# Fitting a nanobody to a helix, a sheet and a loop

How does a binder cover a greasy patch without offending the charges around it? At this site, on a nuclear transport factor 2 family protein from Actinomycetes, hydrophobic side chains lie among arginines and aspartates. Burying the former pays, while stripping water from the latter costs energy unless they find new partners.

Target sequence: MTDHSTPQDSTTAGGLFGGGGHVGGGATGGTRAAAHTGPDTDTAIVAARSAQLYYRYARAVDDHDYEALRAMVTDDVKMTRADGTREGVEAFLDVYRAFTAQAIPSSKHVVTNILATRAAAGEIHTQAYFEASMFGVESTRVIVGHYDDIHVERDGRLLLAHKIITVDRVLTLPAAEASYVNVGSTAAADGADA

Starting nanobody (VHH): QVQLVESGGGLVQPGGSLRLSCAASGFTISRRAMSWVRQAPGEGFEWVSSIVGDIIFYDGDSAKGRFTTSRDDAKNTLYLQMSNLQPEDTGVYYCATSDDAFLPWYPTSWGQGTQVTVSS

Co-folded model of the target and the binder:
Amino acid sequence: MTDHSTPQDSTTAGGLFGGGGHVGGGATGGTRAAAHTGPDTDTAIVAARSAQLYYRYARAVDDHDYEALRAMVTDDVKMTRADGTREGVEAFLDVYRAFTAQAIPSSKHVVTNILATRAAAGEIHTQAYFEASMFGVESTRVIVGHYDDIHVERDGRLLLAHKIITVDRVLTLPAAEASYVNVGSTAAADGADA
Amino acid sequence: QVQLVESGGGLVQPGGSLRLSCAASGFTISRRAMSWVRQAPGEGFEWVSSIVGDIIFYDGDSAKGRFTTSRDDAKNTLYLQMSNLQPEDTGVYYCATSDDAFLPWYPTSWGQGTQVTVSS
């Protein structure tokens, strides 16, 4: 828990301080915003806003929603992976367009352990873990890694300016059992017992 | 068995051109991430490009605009067209593949490489 080296008992506030679990809204009825948010309260607000951006990103990737992804990034967004850095919205989107629906019928990106620190004016440096399950026909691949992202404020909105993706492990599992019923598909169970 | 065989390297003068080929066998290259990676003498590996599906990714300012990556699916062959070569482009060029189309930087197989020497 390095960037909260000021340990906050594993939460930004024991009781979701400074507006509870909601983002963008302080407690109603007060003028406390004029007294400058203290470091702990500011940290909690920044973390909550960055987490929402991470969650919208993860859902947009899983939903193949390129317009949502476009709306989340700056015009000069960068993405860095082990194979280099790309700049610009179209280069950013091309990373996700390279995935084909045929190879990965569905996926789930889970983002957790989000730390966020205000840096330069309007810049927020973040760290997060991710786990992305790719449910293929022959196998399931689980990609475990972390993001080191820069989020920036533009007119009251938080946008992604730089995404740095590090893959720590790739797990290969058997194909997921299809024990749920999908309309138009066969419910599956292992072996002779369903 | 996965095999990658690079060819087309050689000695060229600065400003010259080369076309590298990577013949793949044991898998269908259009279903994997394919990459060109180079290593200058005494240096680490540097990614040059990747192709995933129909999308081509280039890295690095040094190769910007001078290199073109393409694929011939009927011949199962990856190409790197290099133009305006400079001495700093000297090195061994490798073809690499990943089992995962979404992880081009995590290759599972490499070719033996082909030498490119740009001599002034």

Nothing here is measured: both the structures and the effects on binding come from computation. Numbering runs sequentially along each chain, without an antibody scheme. Target residues are marked as such, and all others belong to the binder. Each mutant is built on the running best and compared with it.

## CDR3 at the hydrophobic patch

Problem: Would F102->W be a step backward for this binder?

Solution: No, it is a predicted step forward. F102 sits against target F99, I104, M134, R141 and I143, where the helix meets the sheet. Tryptophan keeps the same neighbours, and its larger ring probably fills the space more completely. This mutant becomes the running best.

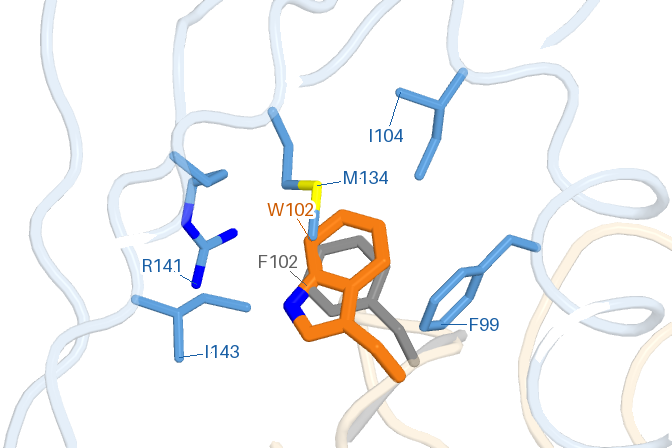
F102->W beside target F99, I104, M134, R141 and I143, with the old side chain gray, the new one orange and target residues blue. In every panel, a dashed line is a polar contact in that particular model; the text goes by what most predictions agree on, which may be fewer bonds.

## Around the helix and its neighbours

Problem: Is the I55->K mutant a stronger binder than the running best?

Solution: No, it is predicted to be much weaker. I55, in CDR2, rests on helix residues D94 and A98 of the target. With lysine, no reliable pose emerges. The nearby aspartate might seem inviting, but the position appears to need compact, nonpolar packing.

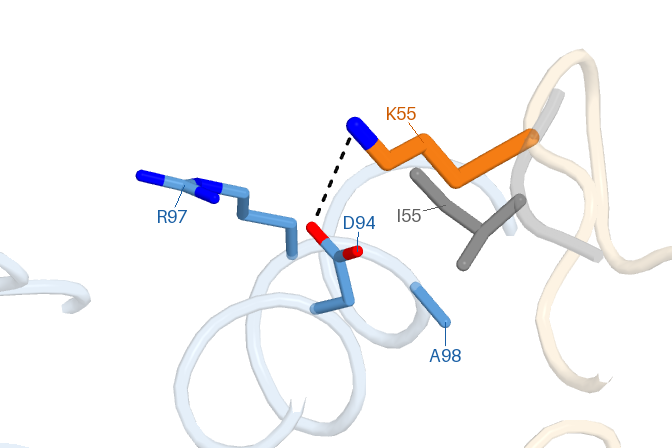
I55->K beside target D94, R97 and A98.

Problem: What is the expected effect of R31->K with D100->N?

Solution: The pair is expected to diminish binding. In CDR1, either side chain at 31 just grazes target Q102. In CDR3, D100 trades its salt bridge with target R141 for faint contacts with target I104, M134, R141 and I143, while W102 picks up target Y96. This mutant alone cannot tell us which change is responsible.

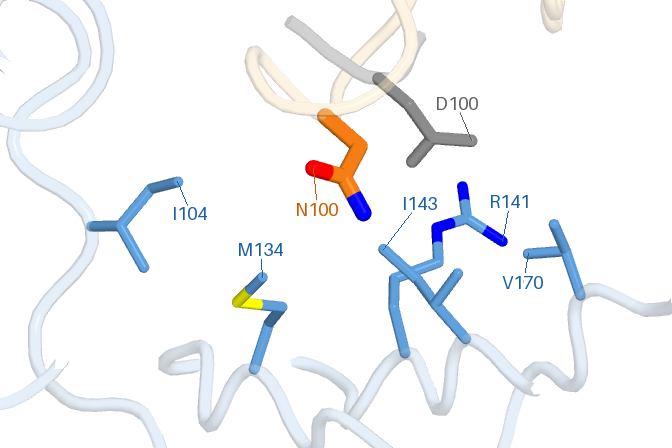
D100->N with target I104, M134, R141, I143 and V170.

Problem: Should T28->R with R31->K be avoided?

Solution: Not necessarily, since the prediction is neutral. Position 28 has no lasting target contact either way, and 31 still only brushes target Q102. This edge of CDR1 seems to contribute little, and neither edit is kept.

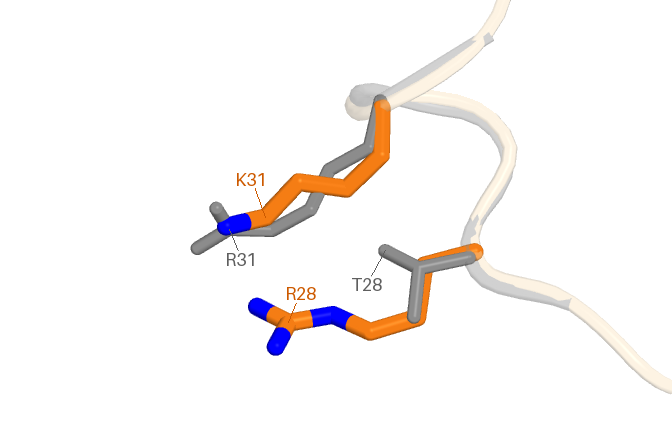
R31->K and T28->R, with the old binder laid onto the new pose and no target residue close enough to draw.

## CDR2 and CDR1 along the loop and helix

Problem: Should I expect D59->E to boost binding?

Solution: No, expect a steep decline. D59 lightly touches loop residues D83 and G84 of the target, and the glutamate mutant cannot be placed with confidence. Such faint contacts do not explain why one extra methylene matters so much.

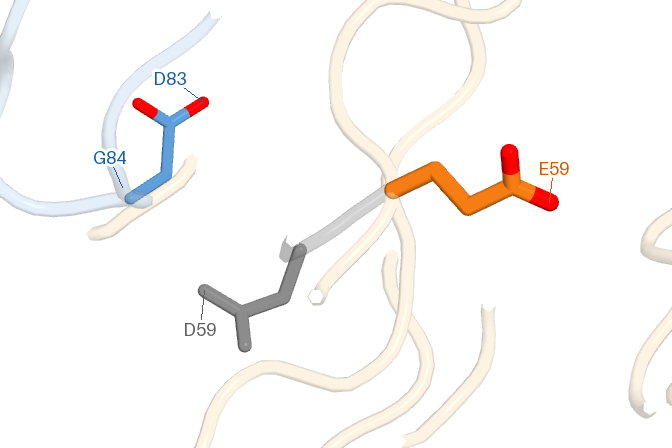
D59->E near target D83 and G84, with the mutant laid onto the earlier design's pose.

Problem: Would F57->Q set this binder back?

Solution: No, the model has it moving forward. F57 lies against target R86, D94, V95 and A98. Glutamine instead hydrogen bonds through its backbone to target R86 and through its side chain to the backbone of target D94. Y58 also settles onto target D83 and G84, though I55 loses target A98. An amide may suit this partly polar spot better than a ring, and the edit is carried forward.

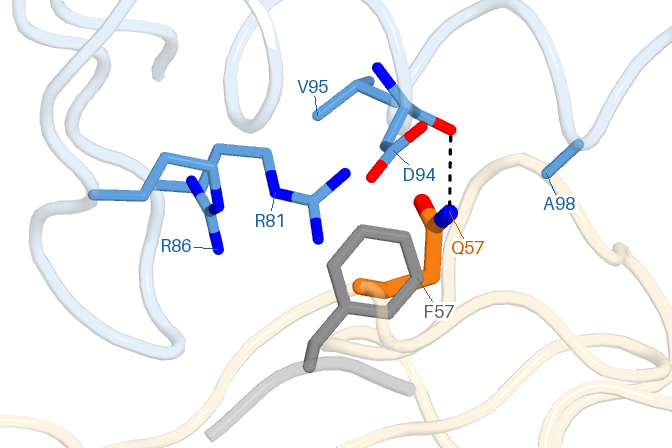
F57->Q among target R81, R86, D94, V95 and A98.

Problem: Does S30->L make a stronger binder than the running best?

Solution: No, the two are predicted to be equivalent. The backbone hydrogen bond from S30 to target Q102 disappears, leucine finds no steady partner, and Y106 slips off target V170. These contacts look dispensable, but with nothing gained, serine stays.

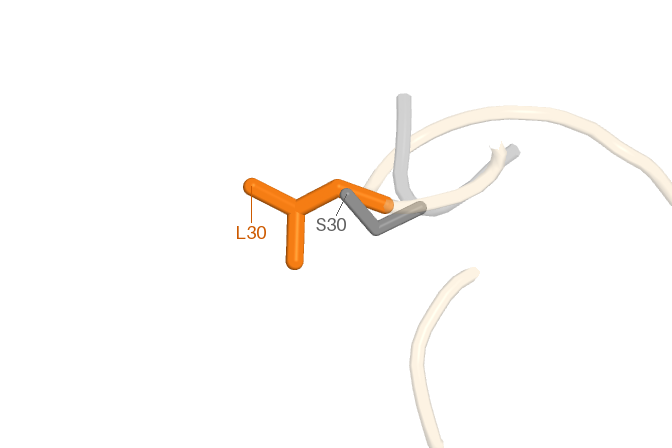
S30->L, with no target residue close enough to draw.

Problem: In short, what should Y58->N do to binding?

Solution: It is expected to diminish binding sharply. Y58 hydrogen bonds to the backbone of target D83 and packs against target D83, G84 and R86. Asparagine holds none of these. The pose shifts, and S30 and Q57 lose their hydrogen bonds, despite new contacts from I55, A101 and W102. Tyrosine probably anchors CDR2 on this loop.

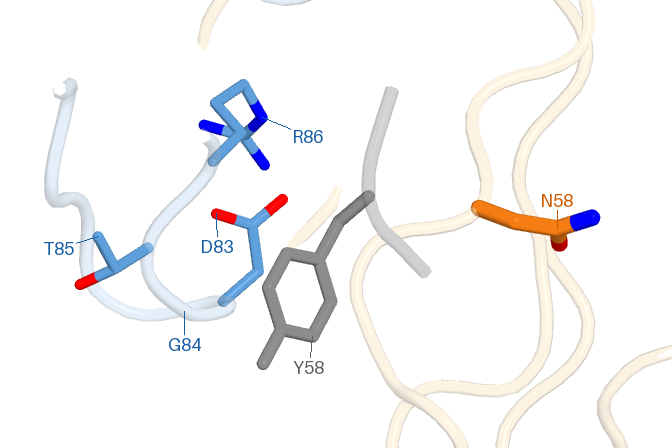
Y58->N beside target D83, G84, T85 and R86.

## The helix end and the neighbouring sheet

Problem: Is A101->G an edit to avoid?

Solution: Not necessarily, as it is modelled as neutral. Removing this CDR3 methyl group loosens the contact with target Q102, which W102 now reaches. Meanwhile W102 loses target I143, P104 loses target R81, and the S30 hydrogen bond goes. The contacts do not show why this evens out. Alanine is retained.

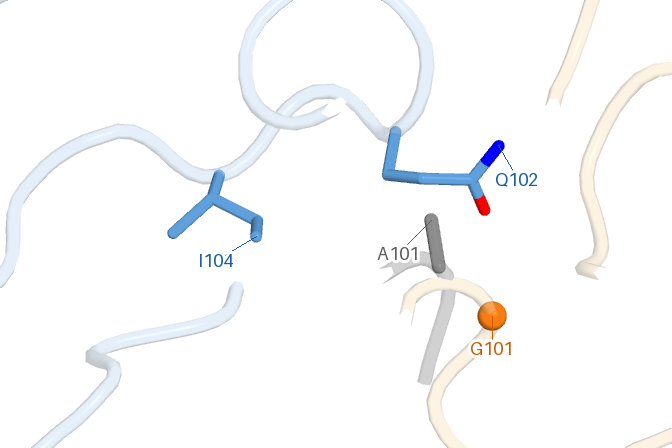
A101->G near target Q102 and I104.

Problem: Should I expect a boost from D100->A?

Solution: No, expect no real change. D100 packs against target R141 and forms a salt bridge with it, whereas alanine hardly reaches it. The bridge may only just repay the cost of desolvating its charges, so its loss alone is a poor explanation for the earlier R31->K, D100->N result. Aspartate stays.

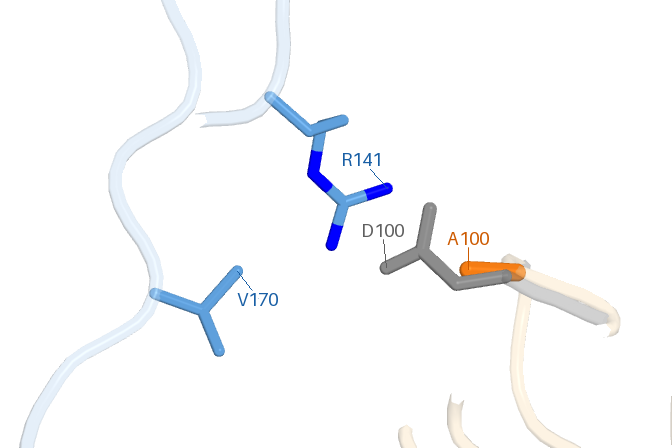
D100->A near target R141 and V170.

Problem: Would V52->H be a step backward?

Solution: Yes, predicted binding worsens greatly. Both side chains sit on target A98 and Q102, but with histidine, S30 loses its hydrogen bond, P104 leaves target R81 and Y106 leaves target V170. The bulkier, more polar ring may sit poorly against the helix, although the contacts do not fully account for so large a drop.

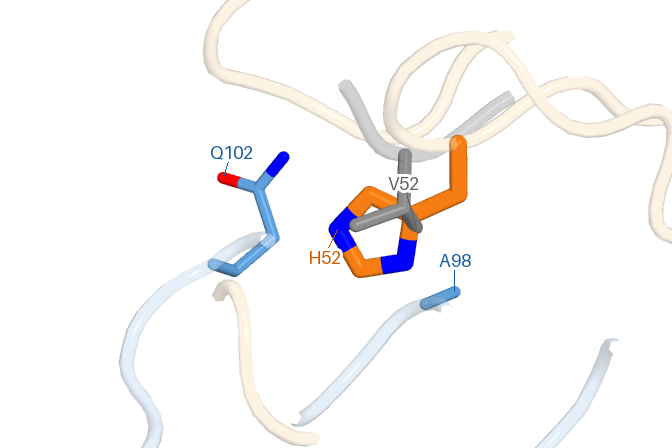
V52->H against target A98 and Q102.

Problem: Is the mutant with G53->A and Y106->A stronger than the running best?

Solution: No, it is computed to be weaker. G53 in CDR2 skims target Q102, while alanine there presses on target A101. Trimming Y106 in CDR3 removes its contact with target V170. I55 regains target A98, S30 loses its hydrogen bond, and Q57 swaps both of its bonds for a side-chain bond to target R86. Either edit could be responsible.

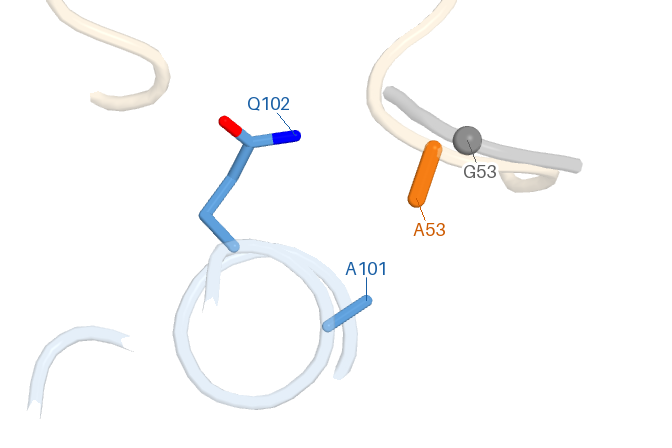
G53->A near target A101 and Q102.

## The arginine-flanked loop

Problem: What effect is expected from W105->Q?

Solution: It is expected to enhance binding. W105, in CDR3, covers target R81, A82, D83 and V167, and glutamine keeps all but the valine. Q57 exchanges its bond to target D94 for bonds to target R81 and the backbone of target V95, and Y106 leaves target V170. A smaller, polar side chain plausibly suits this charged loop. The mutant becomes the running best.

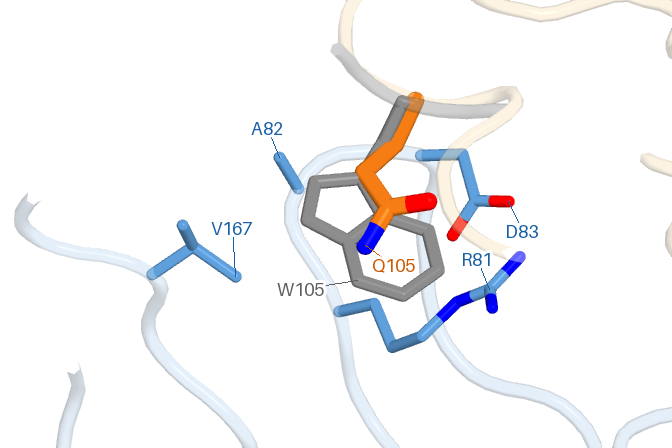
W105->Q beside target R81, A82, D83 and V167.

Problem: Should Y106->F be avoided?

Solution: Not necessarily, because predicted binding holds steady. Either ring packs against target A82 and V167, suggesting that the hydroxyl adds little to this nonpolar contact. Tyrosine remains.

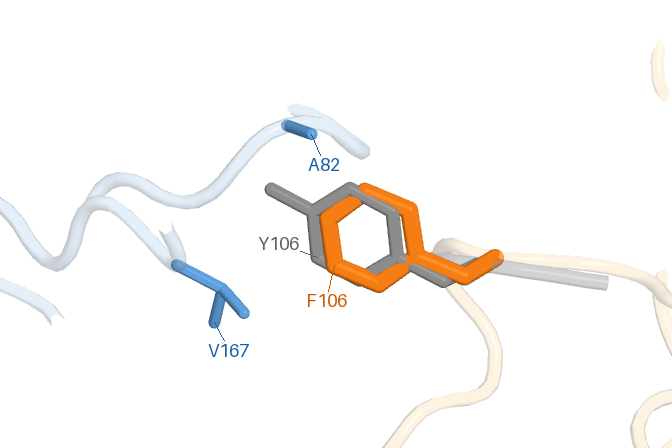
Y106->F against target A82 and V167.

Problem: Is Y58->R likely to boost binding?

Solution: No, a decline is predicted. Tyrosine's packing and its hydrogen bond to the loop give way to a glancing contact with target R86, and Q57 loses target V95. As with asparagine, the likely trouble is the missing ring, perhaps compounded here by a positive charge near another arginine.

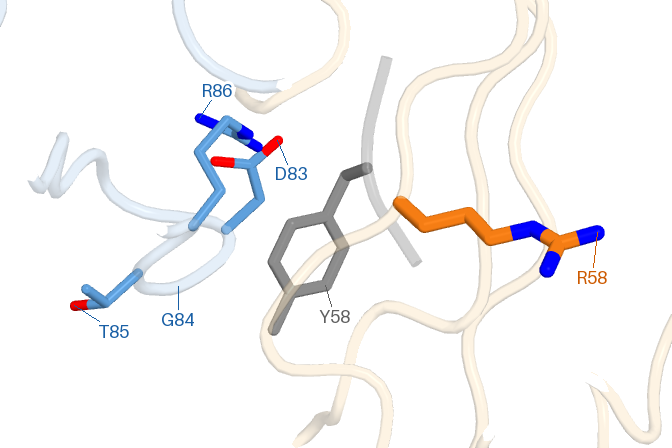
Y58->R beside target D83, G84, T85 and R86.

Problem: Would P104->R set the binder back?

Solution: Yes, modelled binding worsens substantially. P104 packs against target R81, and arginine puts a like charge beside it. Q57 also abandons its bonds to target R81 and V95, rearranges on target R86 and reaches the backbone of target A91. Repulsion is a likely cause, and CDR3 may also miss proline's rigidity.

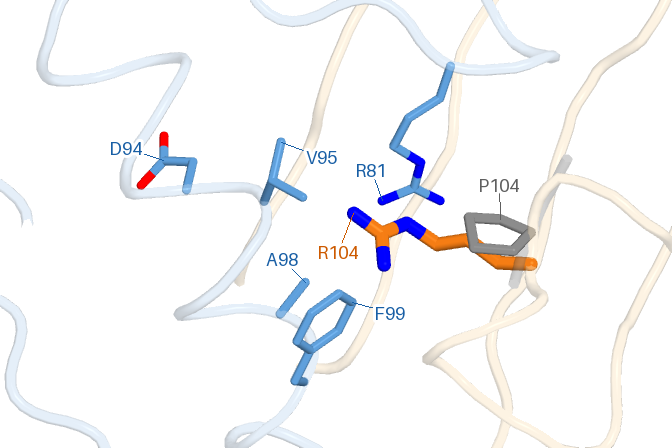
P104->R among target R81, D94, V95, A98 and F99.

## The rim of the hydrophobic patch

Problem: Does I56->K with A101->V give a stronger binder than the running best?

Solution: Yes, the prediction is stronger. Position 56 in CDR2 only grazes target D94 either way. Valine at 101 keeps target Q102 and adds target I104, while Q57 returns to target D94 from target R81 and V95. Extra hydrophobic packing or a lysine near an aspartate could help, but neither edit is tested alone. Both are carried forward.

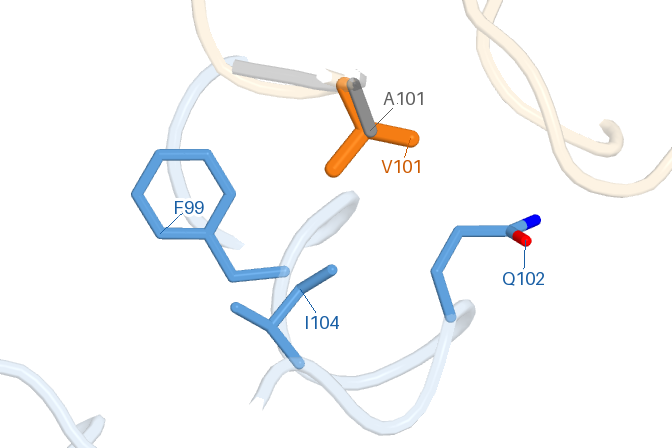
A101->V near target F99, Q102 and I104.

Problem: What is the expected effect of R31->K with L103->K?

Solution: Binding is expected to fall sharply. Position 31 keeps its faint touch on target Q102. L103 packs against target I143, whereas lysine loses it and merely brushes target V167. A charge on this greasy stretch of sheet is the likelier cause, since R31->K also appears in a neutral mutant, but the edits are not separated.

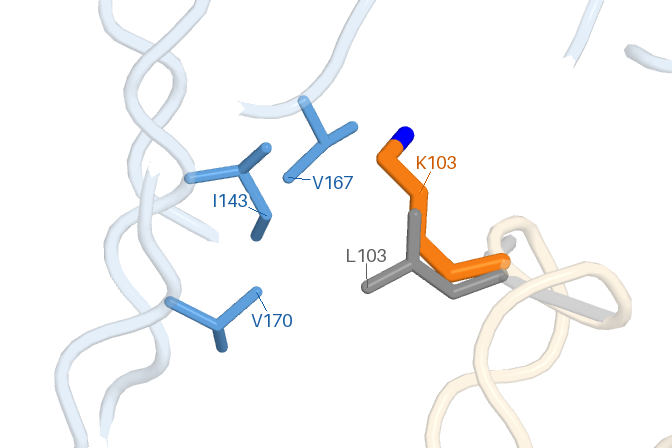
L103->K near target I143, V167 and V170.

## What this target wants

The best design carries I56->K, F57->Q, A101->V, F102->W and W105->Q. It is predicted to bind far better than the start, with a confidently modelled interface.

Final sequence: QVQLVESGGGLVQPGGSLRLSCAASGFTISRRAMSWVRQAPGEGFEWVSSIVGDIKQYDGDSAKGRFTTSRDDAKNTLYLQMSNLQPEDTGVYYCATSDDVWLPQYPTSWGQGTQVTVSS

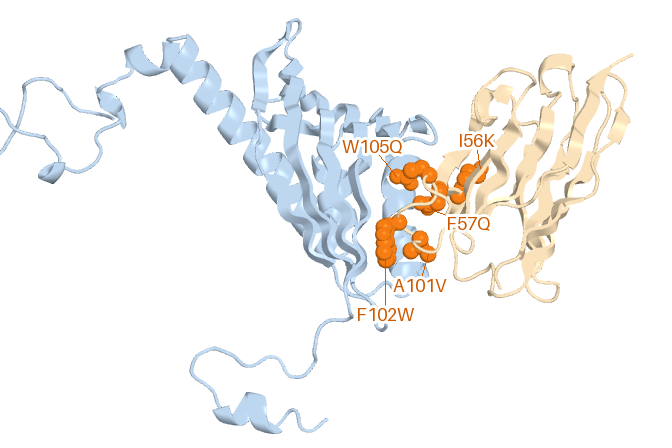
The final complex, with the target pale blue, the binder pale orange and side chains that differ from the start as orange spheres.

The predictions favor a hydrophobic CDR3 core: tryptophan at 102 against target F99, I104, M134, R141 and I143, with leucine at 103 beside it. Valine at 101 extends that packing, though its benefit is seen only together with K56. Along the target's helix, they favor compact nonpolar residues at 52 and 55. Around the charged loop, they favor glutamine at 57 and 105, tyrosine at 58 and proline at 104.

Positions 30 and 100 look more forgiving, and either tyrosine or phenylalanine serves at 106. The predictions argue against histidine at 52, glutamate at 59, giving up the ring at 58, and positive charges at 55, 104 and probably 103.